# Designing a minibinder against an Acidisoma DUF6876 protein

The target is a DUF6876 domain-containing protein from Acidisoma.

Target sequence: MQTEEAKDKRTELPTGLAMHTGTETWFRHWVGSMLFTEGVHFLAEQANAFWLIDNVAWGRMNGRVSREAFVAWKLRVNADKSAELIADDGNGVELLRQHVPWTDFPLEEITLYLTDNVLLLPSEY

Starting binder: MTPEEREFLRAKALFLEWIERRKARTRSPAYRALLEYLRENVDRLVDVFKREGRRELAAILAENQ

Computed backbone of the complex, before any changes:
């Protein structure tokens, strides 16, 4: 049984994410000075998902990923609470896949875009 | 020991220390599991970082203490 707080996040988070269509400020990640938007920061705060931002920051150093001008980062949560974090080039070519043994991430999936060293929501792209 | 080997070992030691410090502080099972994944892959991650020309990994880890 989901807690009332977790159920609230599952219902409310998609609406909050959609409200982010651009950013006036950027946050700087210490790993390689990757930038991320107000919308990505909102996601990380609301979903307790700074680990996801960290994973992207480290994962983008993979040679196949770093050569691409645009990368889509997809988190897909399985029914057993394991997850897959997948980087692809936006054309269906998988560049990197990382298994997450367990997560309480509140959505079944989320996609983030990485371009020009900036991590952003699709609604902000 | 070559300068390159010394730099690698220093970066690895700082990265492992950083990982353990974060594991001790987190209450998130997902974050803890990800940190353990990073620890299990530390050699590869440091090596990739150095191959990508980011020789300052050790300094970056020290700054983010």
């Amino acid at each position: 049984m989901q807690t009332e707080e977790a159920k609230d996040k599952r219902t409310e988070l998609p609406t909050g994410l959609a409200m982010h269509t651009g950013t006036e400020t950027w946050f700087r990640h210490w790993v390689g000075s990757m930038l991320f938007t107000e919308g990505v920061h909102f996601l990380a705060e609301q979903a307790n998902a700074f680990w996801l931002i960290d994973n992207v920051a480290w994962g983008r150093m993979n040679g196949r990923v770093s050569r691409e001008a645009f990368v889509a980062w997809k988190l897909r949560v399985n029914a057993d609470k394991s997850a897959e974090l997948i980087a692809d080039d936006g054309n269906g070519v998988e560049l990197l896949r990382q298994h997450v043994p367990w997560t309480d991430f509140p959505l079944e999936e989320i996609t983030l875009y990485l371009t020009d060293n900036v991590l952003l929501l699709p609604s902000e792209y | 020991m070559t300068p390159e080997e010394r730099e690698f070992l220093r970066a690895k030691a700082l990265f492992l220390e950083w990982i353990e410090r974060r594991k001790a502080r987190t209450r998130s099972p997902a974050y803890r599991a990800l940190l353990e994944y990073l620890r299990e892959n530390v050699d590869r991650l440091v090596d990739v970082f150095k191959r990508e020309g980011r020789r300052e990994l050790a300094a970056i880890l020290a700054e983010n203490q």

Every structure and every change in binding described here is a computer prediction, and none has been measured.

## Around the target's tryptophans

Is the binder mutant carrying P29Y and L61M predicted to bind worse than the starting design? Yes, it is worse. Binder Pro29, in helix 2, rests on target Trp102, and Leu61, in helix 3, lies against target Trp30. With both replaced, the model finds no reliable placement for the binder, and we cannot tell which mutation is responsible.

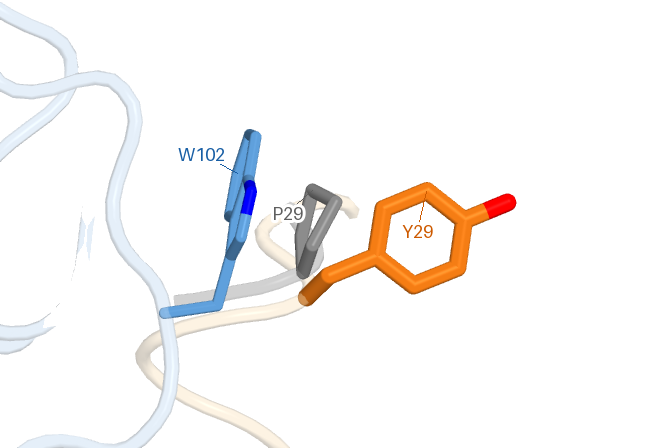
P29Y laid onto the earlier pose near target Trp102, with the old side chain gray, the new one orange and the target blue. The close-ups each come from a single predicted structure, whose polar contacts are dashed; the discussion ignores those that don't recur across predictions.

What about L61F alone: gain, loss or wash? A predicted wash. Phe61 gives up the leucine's contact with target Trp30, while binder Glu56 settles against that tryptophan and Arg44 forms a hydrogen bond to the backbone of target Met61. The leucine's contact appears replaceable, and the starting design remains the current lead.

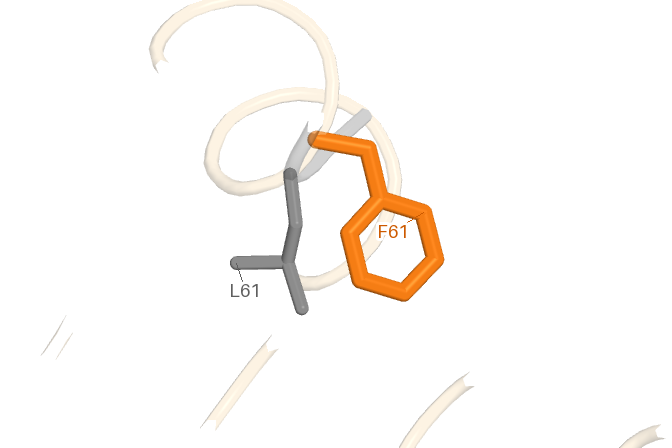
L61F, with the old binder laid onto the new pose and no target residue close enough to draw.

Do F15E and V48A together increase binding, decrease it or leave it unchanged? They decrease predicted binding sharply. Binder Phe15, in helix 1, lies on target Trp58, and Val48, in helix 2, meets target Met61. The mutant has no dependable pose. Putting a charge at one greasy contact and trimming another plausibly removes too much hydrophobic packing, though their shares are unknown.

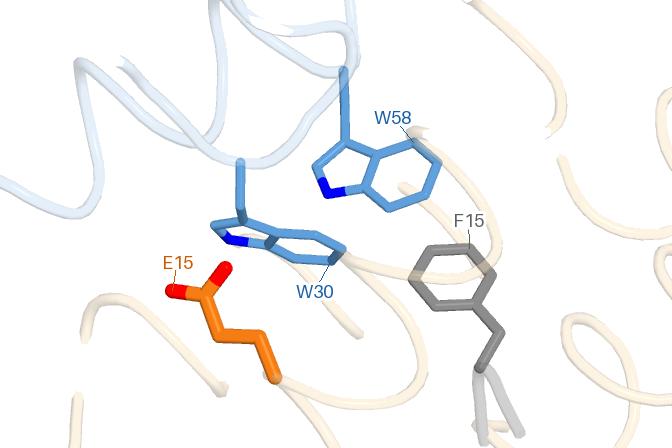
F15E laid onto the earlier pose, beside target Trp30 and Trp58.

Is the mutant with R22K and L61A expected to bind worse than the current lead? No, it is far better. Position 22, in helix 1, has no lasting target contact with either side chain, and Ala61 lets go of target Trp30. Binder Glu56 again moves against Trp30, while Tyr37 leaves target Gln98. Since Glu56 also made that move with L61F, it hardly explains the gain, and neither mutation can be credited alone. Both go forward in the new lead.

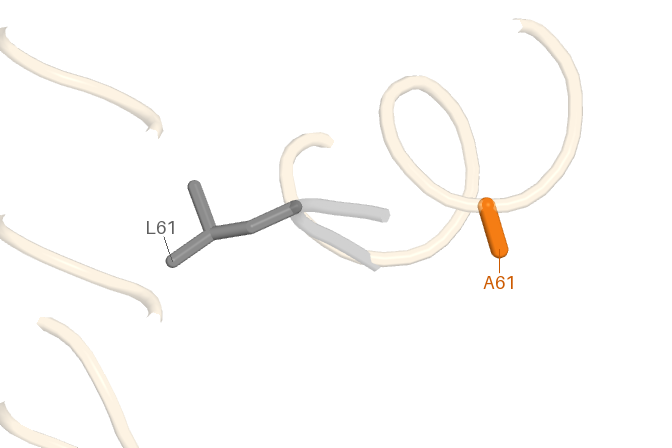
L61A, with the old binder laid onto the new pose and no target residue within drawing range.

## Along the binder's second helix

Quick check on E52Y: gain, loss or wash? A large predicted loss. Neither the binder's glutamate nor the tyrosine holds a steady contact with the target, yet the binder shifts position and its Leu45 comes off target Trp58.

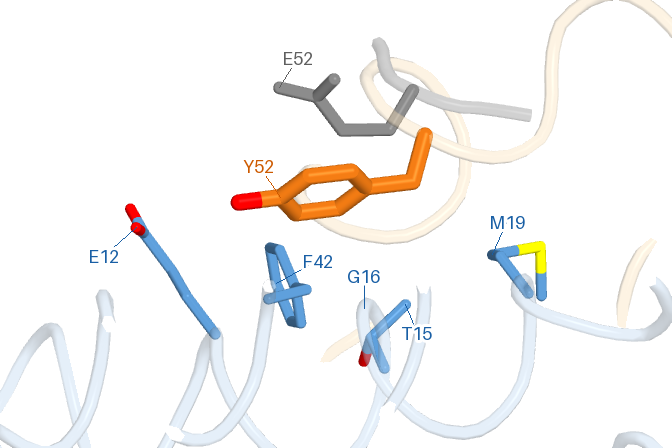
E52Y, with the old binder laid onto the new pose, near target Glu12, Thr15, Gly16, Met19 and Phe42.

How would you classify binding after the gentler E52Q: increased, decreased or unchanged? Greatly decreased, the model says. Glutamine makes no steady contact either, and again the pose moves. It is nearly the size of glutamate, so bulk cannot account for both results. Both mutations remove a negative charge, which may help orient the binder or stabilize its helices.

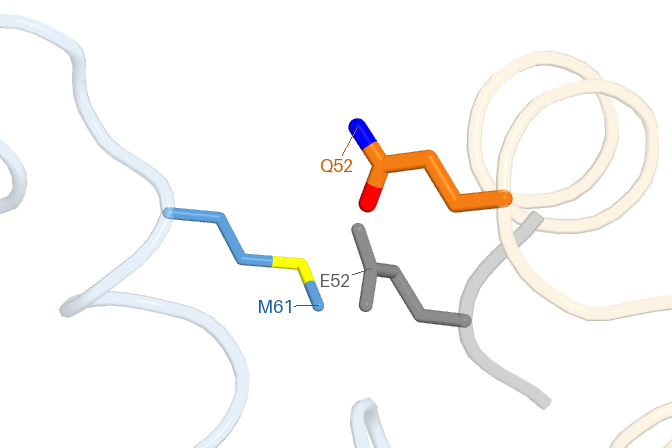
E52Q, with the old binder laid onto the new pose, near target Met61.

Does pairing L34I with R44Q give a worse predicted binder than the current lead? Yes, a far worse one. Binder Leu34 nestles against Asp54, Asn55 and Trp58 on a target helix, whereas Arg44 only grazes target Met61 and Asn62. The mutant cannot be placed with confidence. Isoleucine branches close to the backbone and may fit that helical surface poorly, but the loss of the arginine could also matter.

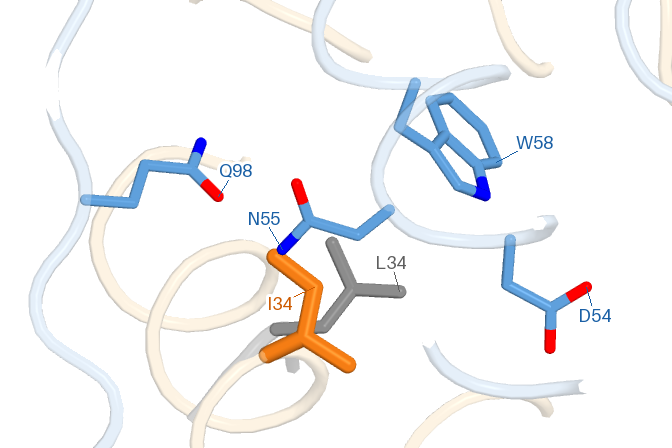
L34I beside target Asp54, Asn55, Trp58 and Gln98.

And L35F: a gain, a loss or a wash? A large predicted gain. Binder position 35 has no consistent target contact before or after. What changes is that binder Tyr31 gains a hydrogen bond to the backbone of target Trp51. The larger ring may adjust the binder's internal packing and so present Tyr31 better. L35F joins R22K and L61A in the current lead.

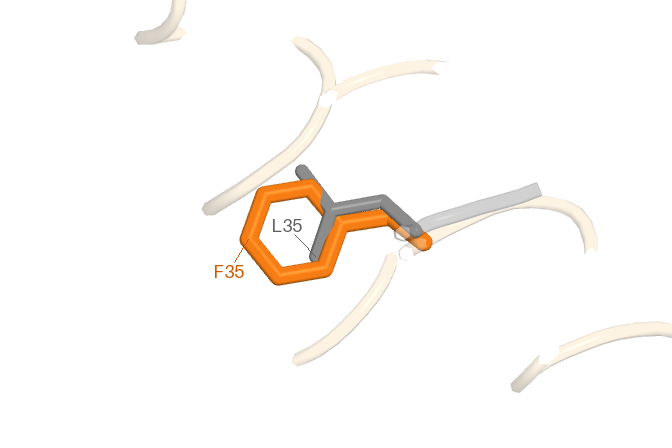
L35F, with no target residue near enough to be drawn.

With P29T and L34F together, is binding increased, decreased or unchanged? Decreased, by prediction. Binder Thr29 still meets target Trp102, Phe34 still covers target Asp54, Asn55 and Trp58, and Tyr37 even picks up target Gly59. These contacts do not explain the decline. Keeping the same neighbors need not mean fitting them equally well.

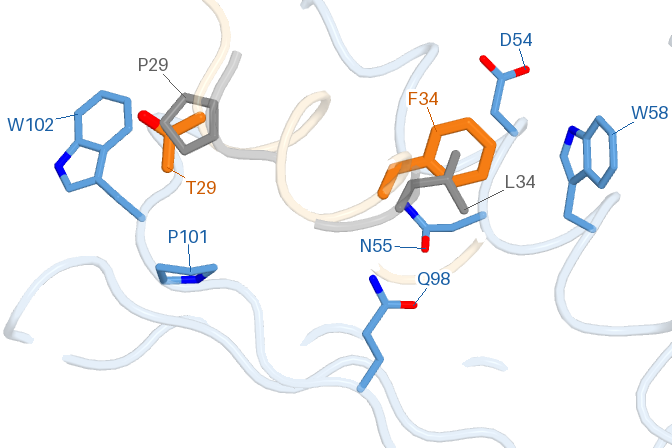
L34F and P29T among target Asp54, Asn55, Trp58, Gln98, Pro101 and Trp102.

Is the Y31F mutant modelled as binding worse than the current lead? Yes, far worse. Binder Tyr31 lies against target Trp51 and Asp54 and forms hydrogen bonds to Asp54 and the Trp51 backbone. Phenylalanine keeps the packing and adds target Phe50, but both bonds vanish. Farther away, binder Trp18 leaves target Trp58, Phe49 leaves target Met61, and Glu56 loses its bond to the backbone of target Gly32, despite new packing by Val48 and Glu52. The only chemical difference is a hydroxyl, which suggests that this group anchors the binder's orientation.

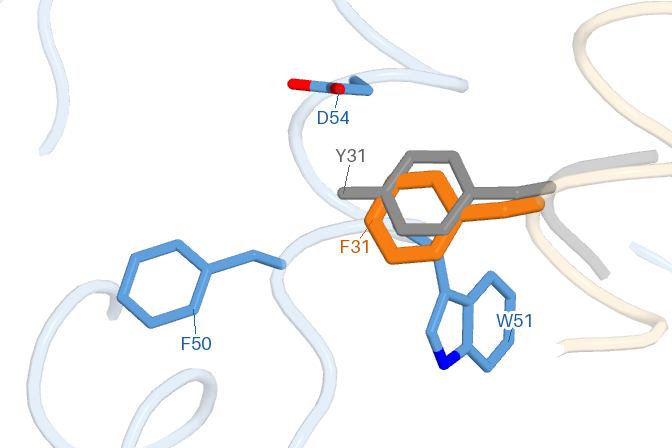
Y31F next to target Phe50, Trp51 and Asp54.

Now take L38N with R44F: gain, loss or wash? The prediction is a wash. Binder Asn38 keeps the leucine's contact with target Trp58, and Phe44 touches target Met61 as well as Asn62, which the arginine already reached. Either both positions tolerate these side chains, or added hydrophobic packing at 44 offsets a loss at 38. The current lead stays.

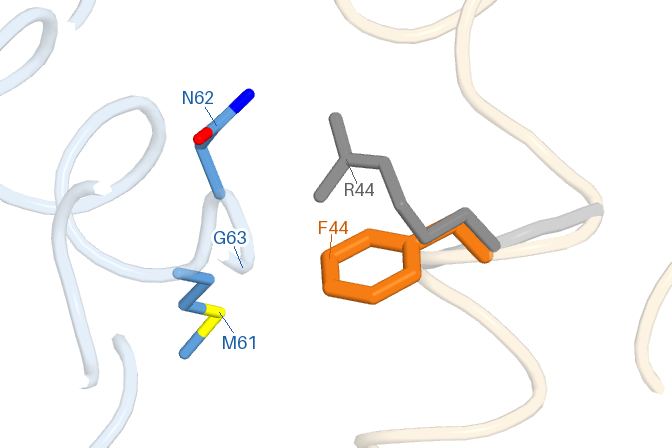
R44F alongside target Met61, Asn62 and Gly63.

Does F49A leave binding increased, decreased or unchanged? Predicted binding is decreased. The ring of binder Phe49 spans target Trp58 and Met61, and alanine reaches neither. Tryptophan and methionine offer broad nonpolar surfaces, so the likely cost is leaving them less well covered.

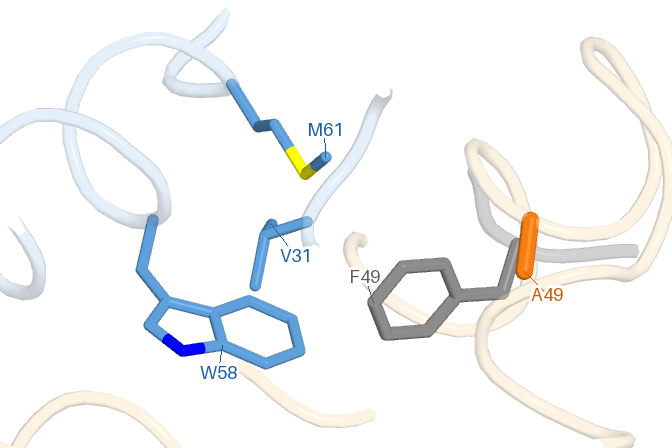
F49A facing target Val31, Trp58 and Met61.

## The target's Trp58 and the surrounding loops

Should we expect the mutant with F15Y and L34Q to bind worse than the current lead? Yes, far worse. Binder Phe15 and Leu34 both touch target Trp58, and with the two replaced no trustworthy pose emerges. Each mutation brings a polar group to a nonpolar contact, a plausible cause, although this pair cannot tell us how much each contributes.

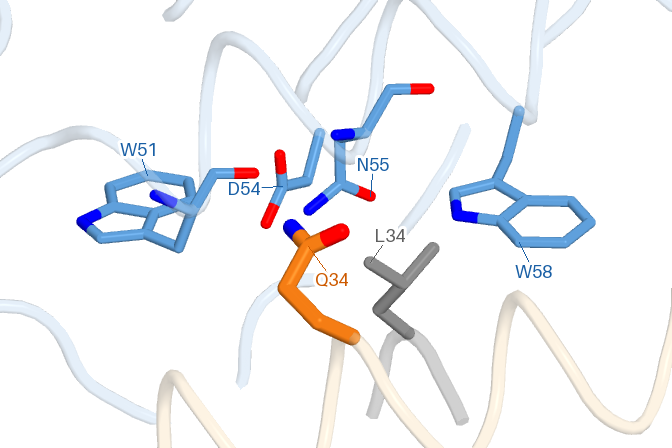
L34Q laid onto the earlier pose, by target Trp51, Asp54, Asn55 and Trp58.

Where does A33E land: gain, loss or wash? A predicted loss. Binder Ala33, in helix 2, sits against Pro101 in a target loop, and glutamate keeps that contact. Elsewhere, binder Trp18 leaves target Trp58, Phe49 trades target Met61 for Trp30, and Glu56 loses its bond to target Gly32. Val48 and Glu52 find new contacts, but the longer side chain seems to nudge the binder into a poorer fit.

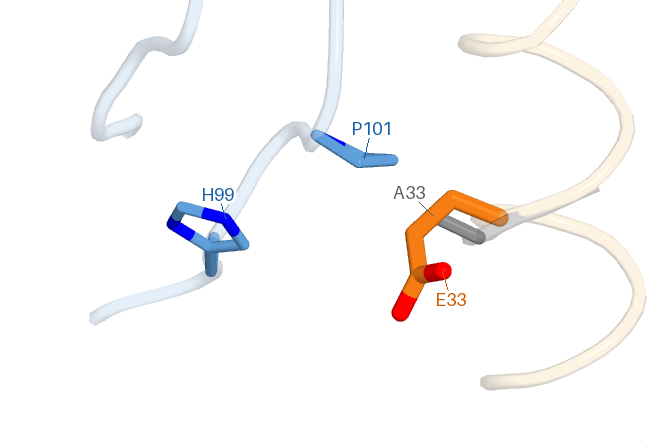
A33E near target His99 and Pro101.

Would you call binding with E56I increased, decreased or unchanged? Strongly decreased in the model. Binder Glu56, in helix 3, lies along target Trp30 and forms a hydrogen bond to the Gly32 backbone. Isoleucine's side chain cannot make that bond and meets target Val31 and Met61 instead, while binder Phe49 loses Met61. This loop apparently favors a polar partner for its backbone over more hydrophobic surface.

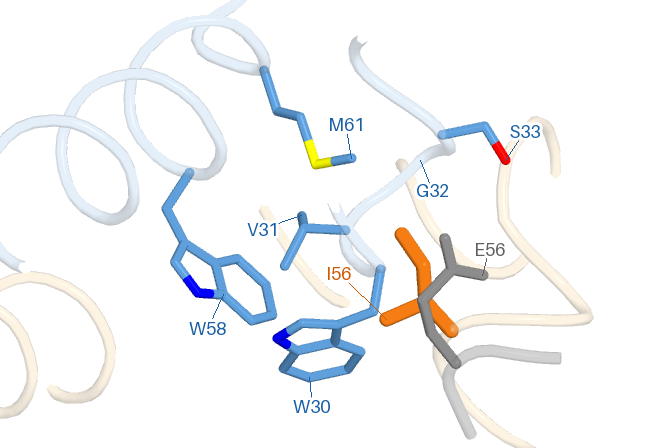
E56I with target Trp30, Val31, Gly32, Ser33, Trp58 and Met61.

Is the combination of L38R and R44Y predicted to bind worse than the current lead? Yes, much worse. Binder Leu38 touches target Trp58 and Arg44 touches target Asn62, but the mutant has no convincing pose. Asparagine at 38 with phenylalanine at 44 was tolerated, so neither original residue is indispensable. Arginine's length and charge beside Trp58 may be the trouble, though the tyrosine cannot be ruled out.

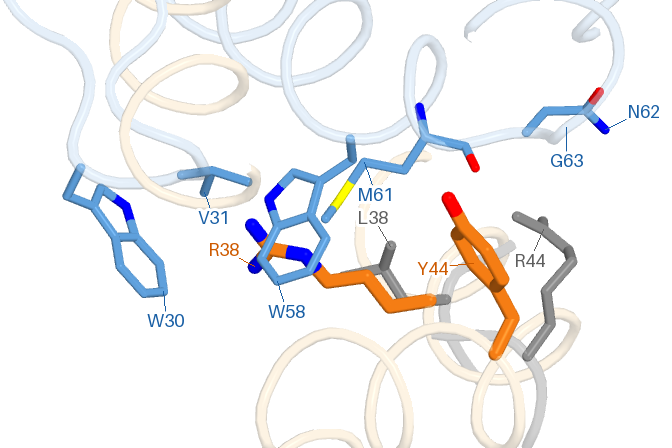
L38R and R44Y laid onto the earlier pose, near target Trp30, Trp58, Met61 and Asn62.

Is F15I a gain, a loss or a wash? A large computed loss. Isoleucine does not hold the contact that binder Phe15 makes with target Trp58. Binder Trp18 also leaves Trp58, and Leu45 and Phe49 leave target Met61, while Val48, Phe49 and Glu52 find new partners. Being hydrophobic is apparently insufficient here, and the reach and flat shape of the ring probably matter.

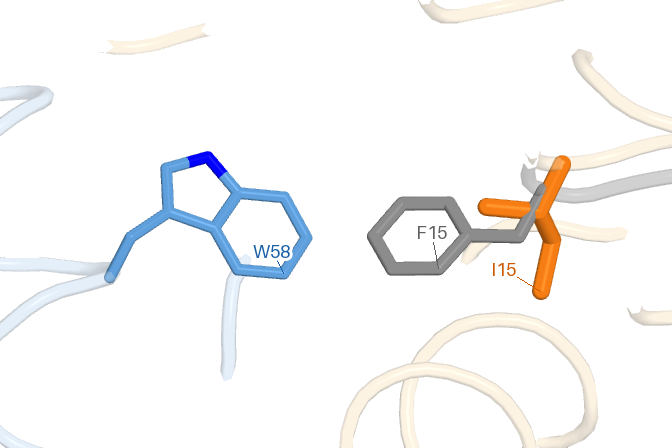
F15I beside target Trp58.

What does A33L do to binding: increase it, decrease it or leave it unchanged? It greatly decreases predicted binding. Binder Leu33 touches target His99 and Val100 in place of Pro101. Binder Trp18 loses target Trp58, and Leu45 and Phe49 lose target Met61, although Val48 and Glu52 gain contacts. Since a charged and a nonpolar replacement both fare worse than alanine, size is the likeliest problem.

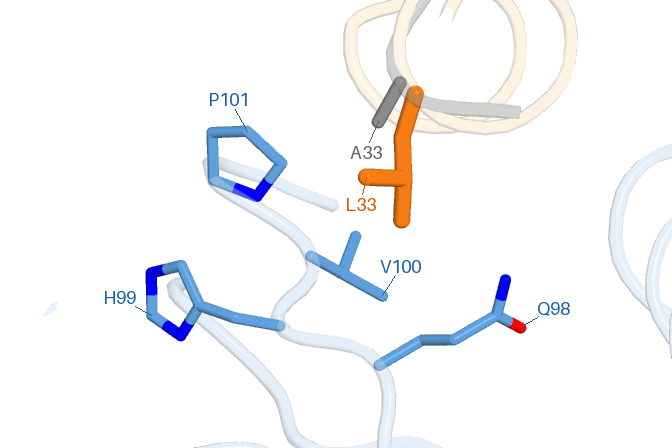
A33L by target Gln98, His99, Val100 and Pro101.

Is F15Y on its own predicted to bind worse than the current lead? Yes, far worse. Binder Tyr15 only brushes target Trp58, and Phe49 loses target Met61. This mutation is thus enough for a large loss without L34Q. The added hydroxyl may be hard to accommodate, keeping the ring from seating. Compare position 31, where removing the same group is costly.

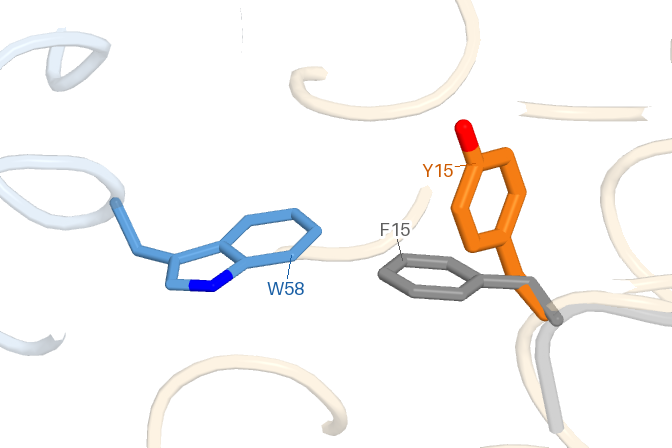
F15Y beside target Trp58.

## What this target wants from a binder

The best design overall carries R22K, L35F and L61A, and it is predicted to bind far better than the start, with a confidently modelled interface. None of its three new side chains steadily touches the target, so their benefit is presumably indirect.

Final binder: MTPEEREFLRAKALFLEWIERKKARTRSPAYRALFEYLRENVDRLVDVFKREGRRELAAIAAENQ

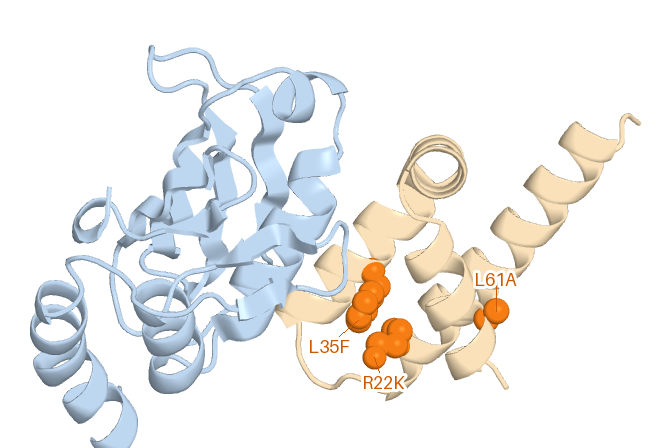
The whole final complex, with the target pale blue, the binder pale orange and the side chains that differ from the start as orange spheres.

The predictions favor hydrophobic cover over target Trp58 and Met61, supplied by binder Phe15, Trp18, Leu34, Leu38, Leu45, Val48 and Phe49. Position 15 does best with phenylalanine, and 49 does better with its ring than with alanine. Leucine is the safest choice at 34, although its replacements were only tried in pairs.

They also favor two polar anchors on the binder: Tyr31, bonded to target Asp54 and the Trp51 backbone, and Glu56, bonded to the target's Gly32 backbone while joining Trp18 and Ile60 against target Trp30. Binder position 33 should stay small against target Pro101, with Pro29 nearby on target Trp102. Away from direct contact, the model prefers glutamate at 52 and phenylalanine at 35. Positions 38 and 44 allow some variation, though not arginine paired with tyrosine.

The changes to avoid, on these predictions, are adding bulk at 33, removing the charge at 52, replacing the phenylalanine at 15, and trading either anchor's hydrogen bonds for nonpolar packing.